# Nanobody substitutions against a DUF3194 protein

The target is the DUF3194 domain-containing protein from Candidatus Thorarchaeota.

Target sequence: MSREPVDIGLPDLNEEDIEGLAEECEAEISTYVLRVVPKKSIEELSINCTIELGNQLELDVQMDLVQGYDTGLNLDKLLQDASAYAAEWLEKRLRELKTD

Starting nanobody, numbered sequentially rather than by an antibody scheme: EVQLVESGGGLVQPGGSLRLSCAASGFDFDDYYMSWVRQAPGKGLEWIGRISEFGGTKYNPSLESLVTISRDNSKNTLYLQMNSLRAEDTATYYCARHRDSYPRSGDIDGLDVWGQGTTVTVSS

Co-folded model of the target and the binder:
Amino acid sequence: MSREPVDIGLPDLNEEDIEGLAEECEAEISTYVLRVVPKKSIEELSINCTIELGNQLELDVQMDLVQGYDTGLNLDKLLQDASAYAAEWLEKRLRELKTD
Amino acid sequence: EVQLVESGGGLVQPGGSLRLSCAASGFDFDDYYMSWVRQAPGKGLEWIGRISEFGGTKYNPSLESLVTISRDNSKNTLYLQMNSLRAEDTATYYCARHRDSYPRSGDIDGLDVWGQGTTVTVSS
């Protein structure tokens, strides 16, 4: 009984597929962040995504950003916005995998 | 000329630690993802890990507890710290540059510049 009804058509993915999606998601978030954060201000940037497919899709985004000077950016809001972007991207990506 | 030169290899006792360096020249080191890869005698290439231009790392899961990759962009230098070394860690260690940003974990096919390698021998 490990299979569950899929009412929105989520694809059947193994752990390797999920890790690949997480890496794609990290790349998307990195691109999003680099559009907003001045590149020269960045001393460190690390983005890690974890995807869990249980009863529903769960996406966790962890971002470590260290800037060499204060840019005035609200980093908590940046993470929230990047995470929302990533969730929408992931849903779209999963729909694409279902039809492939 | 684009070059990567590894150093710091040598003989180390089991349980020991060693830090390898990779000096980069001829390109804008700050703009590239970099990887460490190793090859044990008679074996294929094994990806160790990679680091983004901003210090974000990913590691081969089987090696993650033993290694740390870092970089110092002001010195154009990539580092590999190895701890708790075992005989099976005997290998030639290479640093290499990724052609493209955002490489997948384990990607060796996207490495376009390689160093000559430095040999690490773990033995009593």

Every structure and binding effect described here is a computational prediction, not a measurement.

## The CDR3 and CDR2 loops

Problem 1. The starting nanobody is the running best. What does Y102T, in CDR3, do to it?

Solution. Predicted affinity decreases sharply. The binder's Tyr102 lies against the target's Ala27 and Ser30, whereas the threonine mutant cannot be placed reliably on the target. A short, branched side chain may be unable to reach that surface.

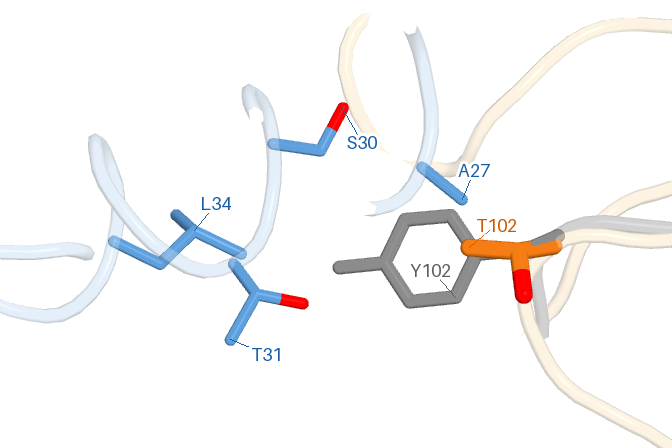
Y102T near target Ala27, Ser30, Thr31 and Leu34, with the old side chain gray, the new one orange and target residues blue. The close-ups each come from a single predicted structure, whose polar contacts are dashed; the text counts only contacts that most of the models share.

Problem 2. How does S105P, also in CDR3, fare?

Solution. Computed binding goes down a long way. Ser105 hydrogen-bonds to the target's helical Glu23 through its backbone and side chain, and the mutant has no dependable binding geometry. Proline lacks both a hydroxyl and a backbone NH, which probably accounts for the loss.

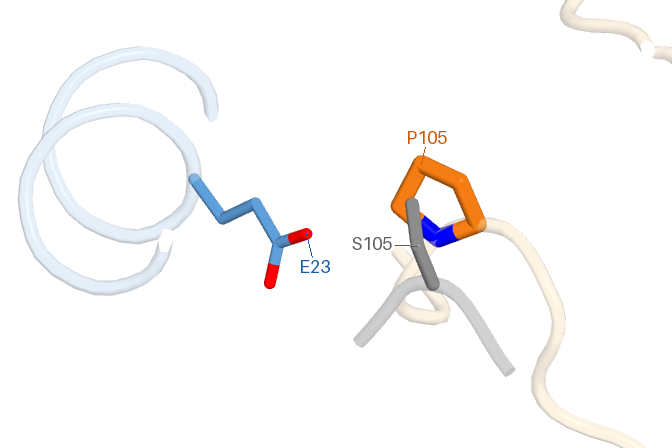
S105P beside target Glu23.

Problem 3. G56Q adds a side chain in CDR2. What follows?

Solution. Predicted affinity increases. Gly56 only grazes the target's Leu45 and Ser46. Gln56 rests against Ser46 and Ile47 of that strand and hydrogen-bonds to Asn48 and the Ile47 backbone. These gains appear to outweigh the loss of binder Lys58's hydrogen bond to Asn48 and binder Arg104's packing against target Glu23. This mutant becomes the running best.

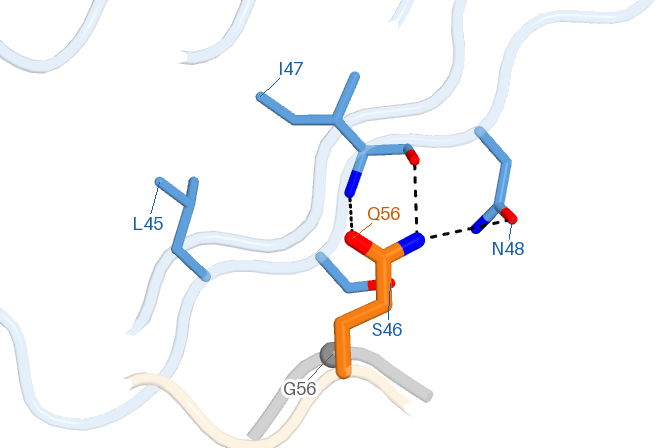
G56Q with target Leu45, Ser46, Ile47 and Asn48.

## CDR2 along the strand and helices

Problem 4. With Gln56 carried forward, what is the effect of F54D in CDR2?

Solution. The substitution is computed to be strongly unfavorable. Phe54 nestles among the target's Leu34, Lys39, Ile42 and Leu45, a largely nonpolar patch where helix gives way to strand. With aspartate, no trustworthy complex emerges. A small, charged group is presumably a poor cover for this patch.

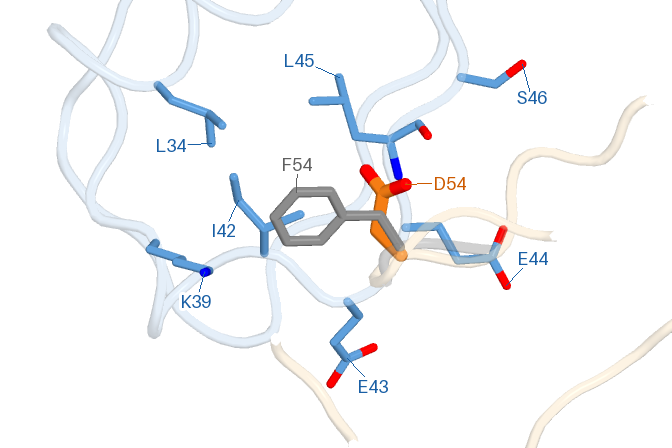
F54D, laid onto the earlier design's pose, among target residues including Leu34, Lys39, Ile42 and Leu45.

Problem 5. What about F54L at the same position?

Solution. Computed binding goes down. Leu54 still meets the target's Ile42 and Leu45, with a backbone hydrogen bond to Leu45, but lacks the ring's contacts with Leu34 and Lys39. The salt bridge to target Lys39 also passes from binder Asp31 to Glu53. Leucine seems to offer suitable chemistry but too little surface.

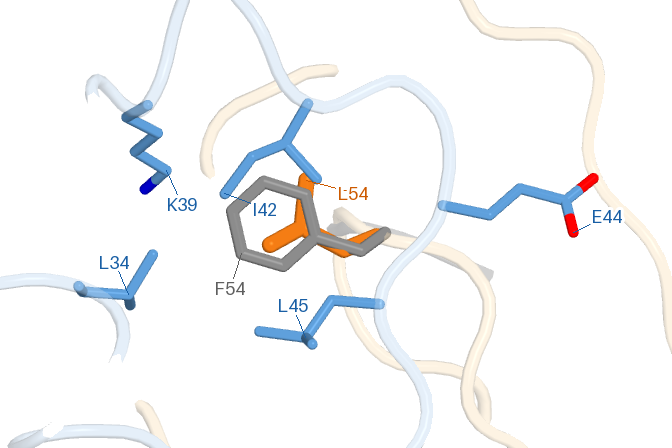
F54L with target Leu34, Lys39, Ile42, Glu44 and Leu45.

Problem 6. Q56N shortens a CDR2 side chain by one carbon. How does the mutant compare?

Solution. Predicted affinity decreases greatly. Gln56 reaches the target's Asn48 and the Ile47 backbone, while the asparagine mutant has no clear bound position. The amide is retained, so the likely difficulty is that it no longer sits where those partners need it.

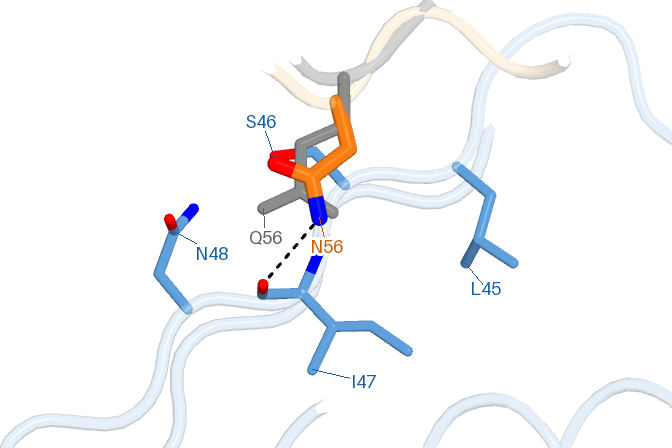
Q56N alongside target residues Leu45 to Asn48.

Problem 7. What does K58Q, further along CDR2, do?

Solution. Computed binding goes down steeply. Lys58 forms a salt bridge with Glu26 on the target's helix, and with glutamine the docking becomes uncertain. Glutamine can hydrogen-bond but is neutral, which suggests that positive charge matters here.

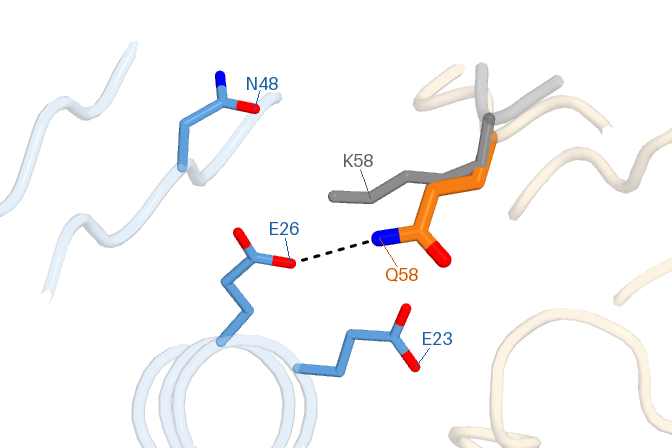
K58Q with target Glu23, Glu26 and Asn48.

## CDR3 at the acidic helix

Problem 8. How does the running best respond to R104P in CDR3?

Solution. The substitution is computed to be unfavorable. In the running best, Arg104 makes a salt bridge with the target's Glu23, which Pro104 merely brushes. Losing a long, positive side chain beside an acidic helix is a plausible cause.

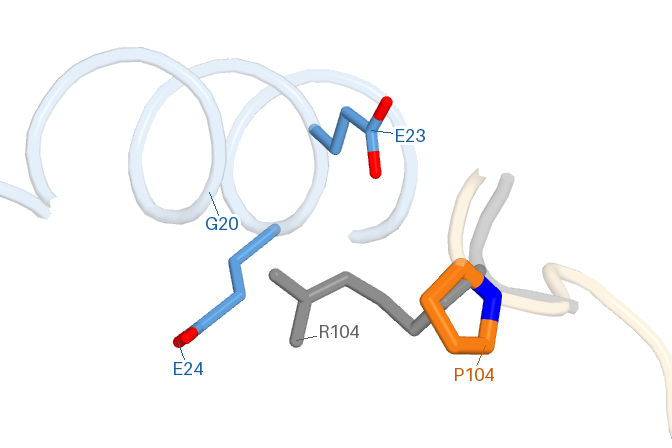
R104P near target Gly20, Glu23 and Glu24.

Problem 9. R104W puts an aromatic ring there. What is the result?

Solution. Predicted affinity decreases by a wide margin. Tryptophan cannot reproduce the salt bridge to target Glu23, and the mutant settles into no convincing arrangement. Proline also removes the charge yet costs less, so the bulky ring may be an added burden.

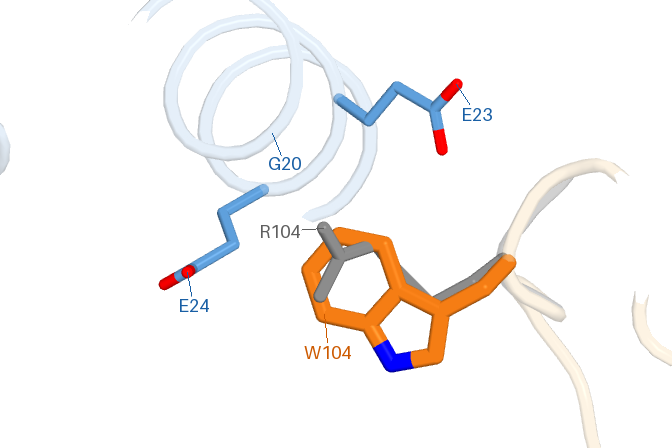
R104W near target Gly20, Glu23 and Glu24.

Problem 10. What happens with S105K at the next position?

Solution. Computed binding goes down. Lys105 keeps the backbone hydrogen bond to target Glu23 and gains a salt bridge with target Glu19, but serine's side-chain bond to Glu23 is gone. That short-range bond appears to be worth more than a new charge pair on a flexible side chain.

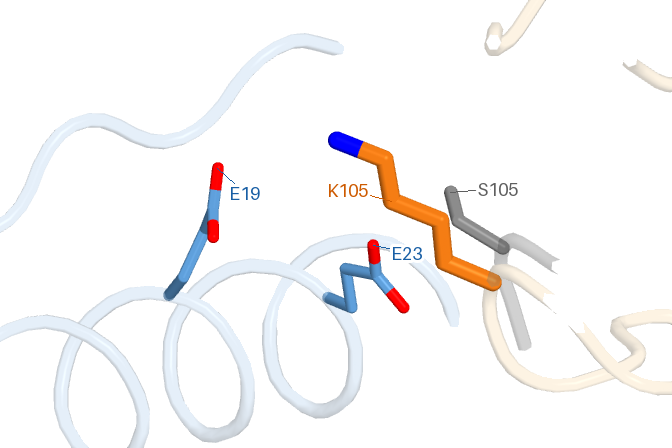
S105K with target Glu19 and Glu23.

## Side chains across the binding face

Problem 11. S52T adds a methyl group in CDR2. What is its effect?

Solution. Predicted affinity decreases. Ser52 has only a glancing contact with the target's Leu45, and Thr52 has no persistent contact. Elsewhere, binder Tyr102 stops packing against target Ser30. Branching close to the backbone might disturb the loops, though the contacts do not establish this.

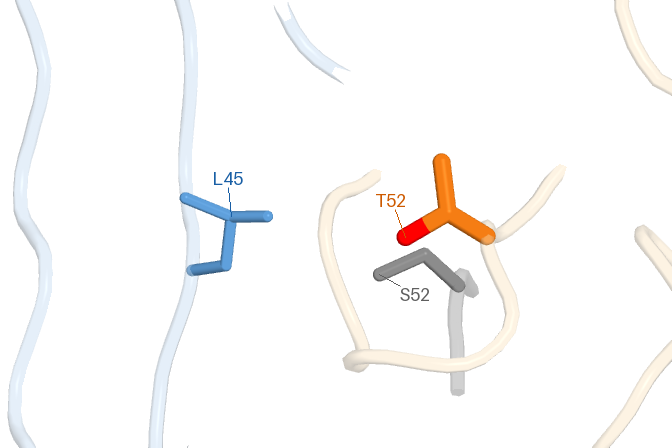
S52T beside target Leu45.

Problem 12. How does K58N in CDR2 turn out?

Solution. It is computed to be highly unfavorable. Asparagine cannot replace lysine's salt bridge with target Glu26, and the mutant's placement is unreliable. Both neutral amides fare badly here, strengthening the inference that the charge is needed.

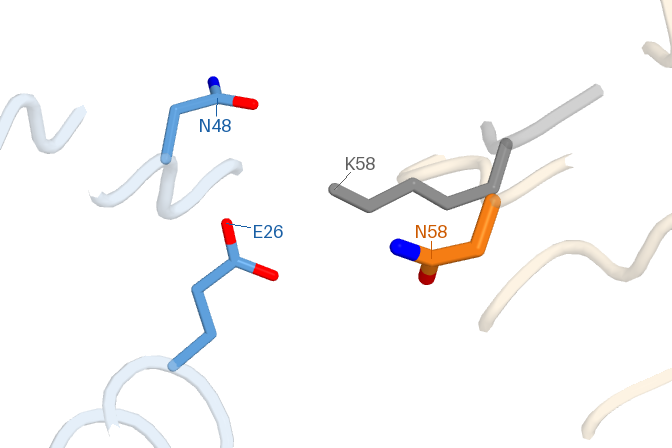
K58N with target Glu26 and Asn48.

Problem 13. E53L exchanges an acidic CDR2 residue for a nonpolar one. What follows?

Solution. Computed binding goes down. Glu53 is only just in touch with the target's Lys39, and Leu53 has no lasting partner. Binder Tyr102 even gains a hydrogen bond to target Thr31. These contacts do not explain the decline, although a weak attraction to Lys39 may be lost.

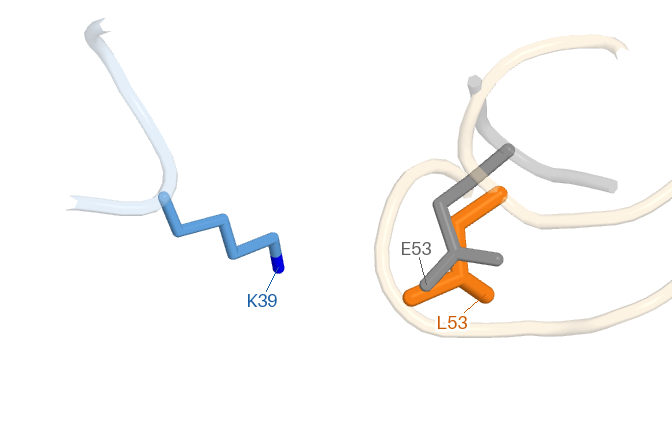
E53L beside target Lys39.

Problem 14. What does Q56E do in CDR2?

Solution. Predicted affinity decreases drastically. Gln56 hydrogen-bonds to the target's Asn48 and Ile47 backbone, whereas the glutamate mutant yields no well-defined complex. Glutamate has similar reach, but it cannot donate a hydrogen bond and brings negative charge toward an acidic target. Either difference could be responsible.

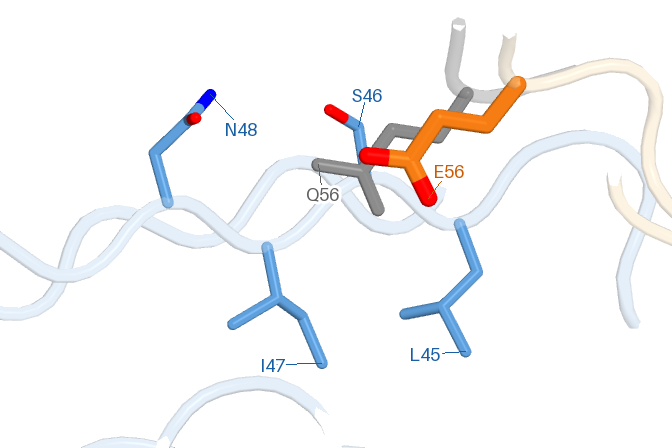
Q56E alongside target residues Leu45 to Asn48.

Problem 15. Y102E introduces a glutamate in CDR3. How does this mutant compare?

Solution. Computed binding is essentially unchanged. Like tyrosine, Glu102 lies against the target's Ala27, and it replaces packing against Ser30 with a hydrogen bond. Binder Glu53 also gains a salt bridge with target Lys39. Taken with Y102T, this suggests that reach matters more than an aromatic ring. The running best keeps Tyr102.

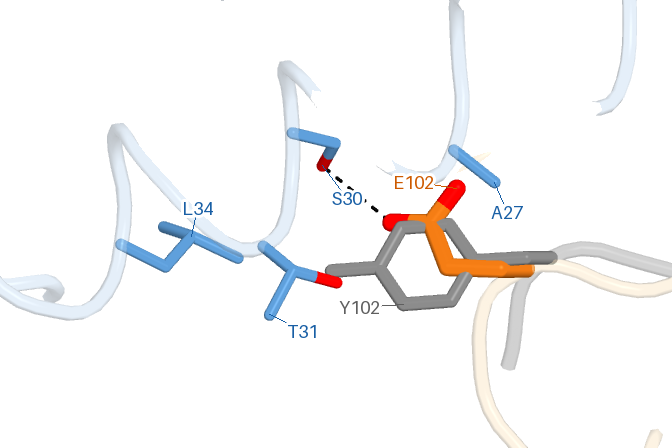
Y102E with target Ala27, Ser30, Thr31 and Leu34.

## The middle of CDR2

Problem 16. What is the consequence of G55R in CDR2?

Solution. The substitution is computed to be favorable. Gly55 has no stable contact with the target, while Arg55 hydrogen-bonds to the backbone of Glu43 at the start of the target's strand. A side chain here seems to extend the interface along that strand. G55R joins G56Q in the running best.

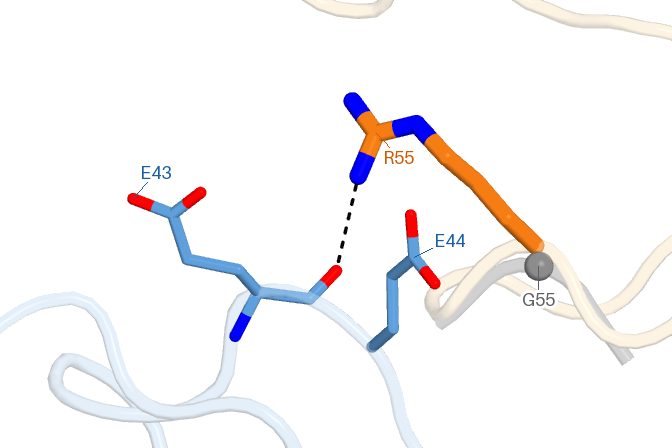
G55R near target Glu43 and Glu44.

Problem 17. On this background, how does S52R in CDR2 fare?

Solution. Computed binding goes up. Ser52 has no consistent partner, but Arg52 lies against the target's Glu26, forms a salt bridge with it and hydrogen-bonds to the target's Ile47 backbone. Unlike threonine, arginine has the length and charge to link helix and strand.

The nanobody also shifts. Its Lys58 moves from target Glu26 to Glu23, its Arg50 gains a salt bridge with Glu23, and its Pro103 settles against target Glu24, while its Tyr102 leaves Ala27 and Ser30. The gain may therefore reflect the whole rearrangement. S52R is carried forward.

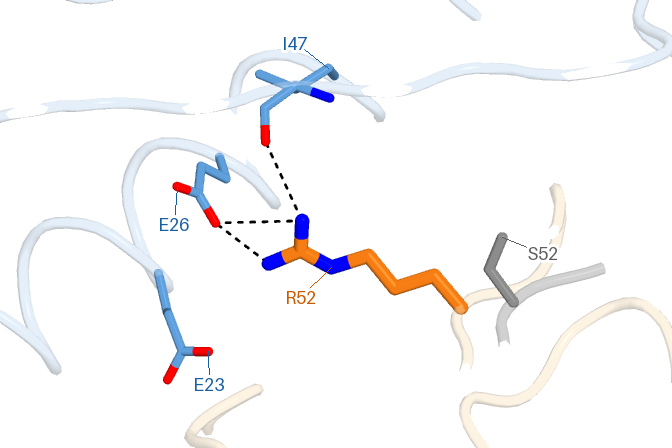
S52R with target Glu23, Glu26 and Ile47.

Problem 18. What does R55Y do to the running best?

Solution. Predicted affinity stays about level. Arginine's hydrogen bond to the target's Glu43 backbone disappears, and Tyr55 only skims Glu43 and Glu44. That bond thus seems dispensable in this design, and the earlier gain may owe something to simply replacing glycine. Arg55 is retained.

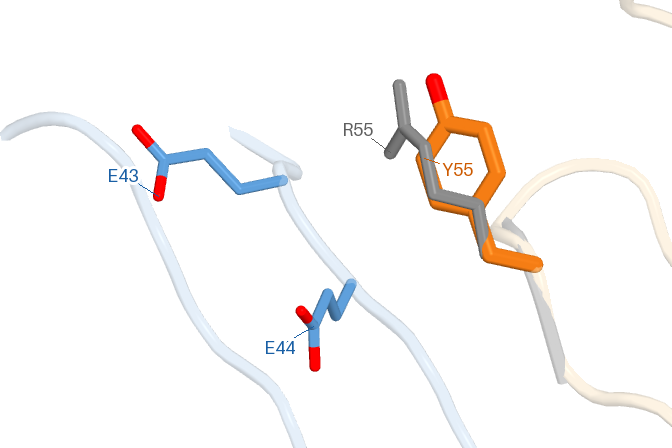
R55Y near target Glu43 and Glu44.

Problem 19. Q56G restores a starting residue in CDR2. What happens?

Solution. The substitution is computed to be very unfavorable. Here Gln56 presses against the target's Ser46 and hydrogen-bonds to Ser46, Asn48 and the Ile47 backbone. Without it, the bound orientation is in doubt, so the added arginines apparently cannot make up for this hold on the strand.

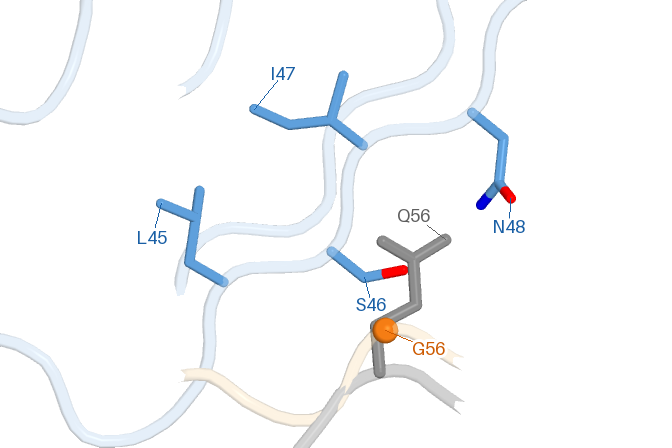
Q56G alongside target residues Leu45 to Asn48.

## The whole interface

The best design overall carries S52R, G55R and G56Q. Its interface is modelled with confidence, and its predicted binding is far better than that of the starting nanobody.

Final sequence: EVQLVESGGGLVQPGGSLRLSCAASGFDFDDYYMSWVRQAPGKGLEWIGRIREFRQTKYNPSLESLVTISRDNSKNTLYLQMNSLRAEDTATYYCARHRDSYPRSGDIDGLDVWGQGTTVTVSS

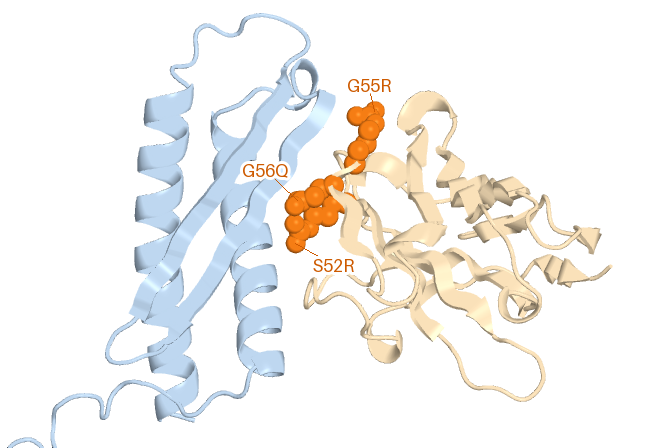
The final complex, with the target pale blue, the binder pale orange and side chains that differ from the start as orange spheres.

The predictions favor a binder that holds the target's strand and acidic helix together. On the strand side, they favor a large hydrophobic ring at binder position 54 and glutamine at 56, whose length and hydrogen-bond donor both seem to count. Arginine improves on glycine at 55, and tyrosine does about as well as arginine.

Toward the target's Glu23, Glu24 and Glu26, they favor long, positive side chains, namely the binder's Arg52, Lys58 and Arg104, along with the small hydroxyl of Ser105. Binder Asp31, Arg50 and Pro103 also make contacts in the final model, but no mutant tests them. Position 102, tested only before the nanobody shifts, accepts tyrosine or glutamate.

The predictions argue against shrinking Phe54, shortening Gln56 or making it acidic, removing the charge at 58 or 104, and placing proline at 104 or 105. They also disfavor threonine at 52 or 102 and leucine at 53. As Lys105 suggests, added positive charge is not enough on this acidic target if it displaces a well-placed hydrogen bond.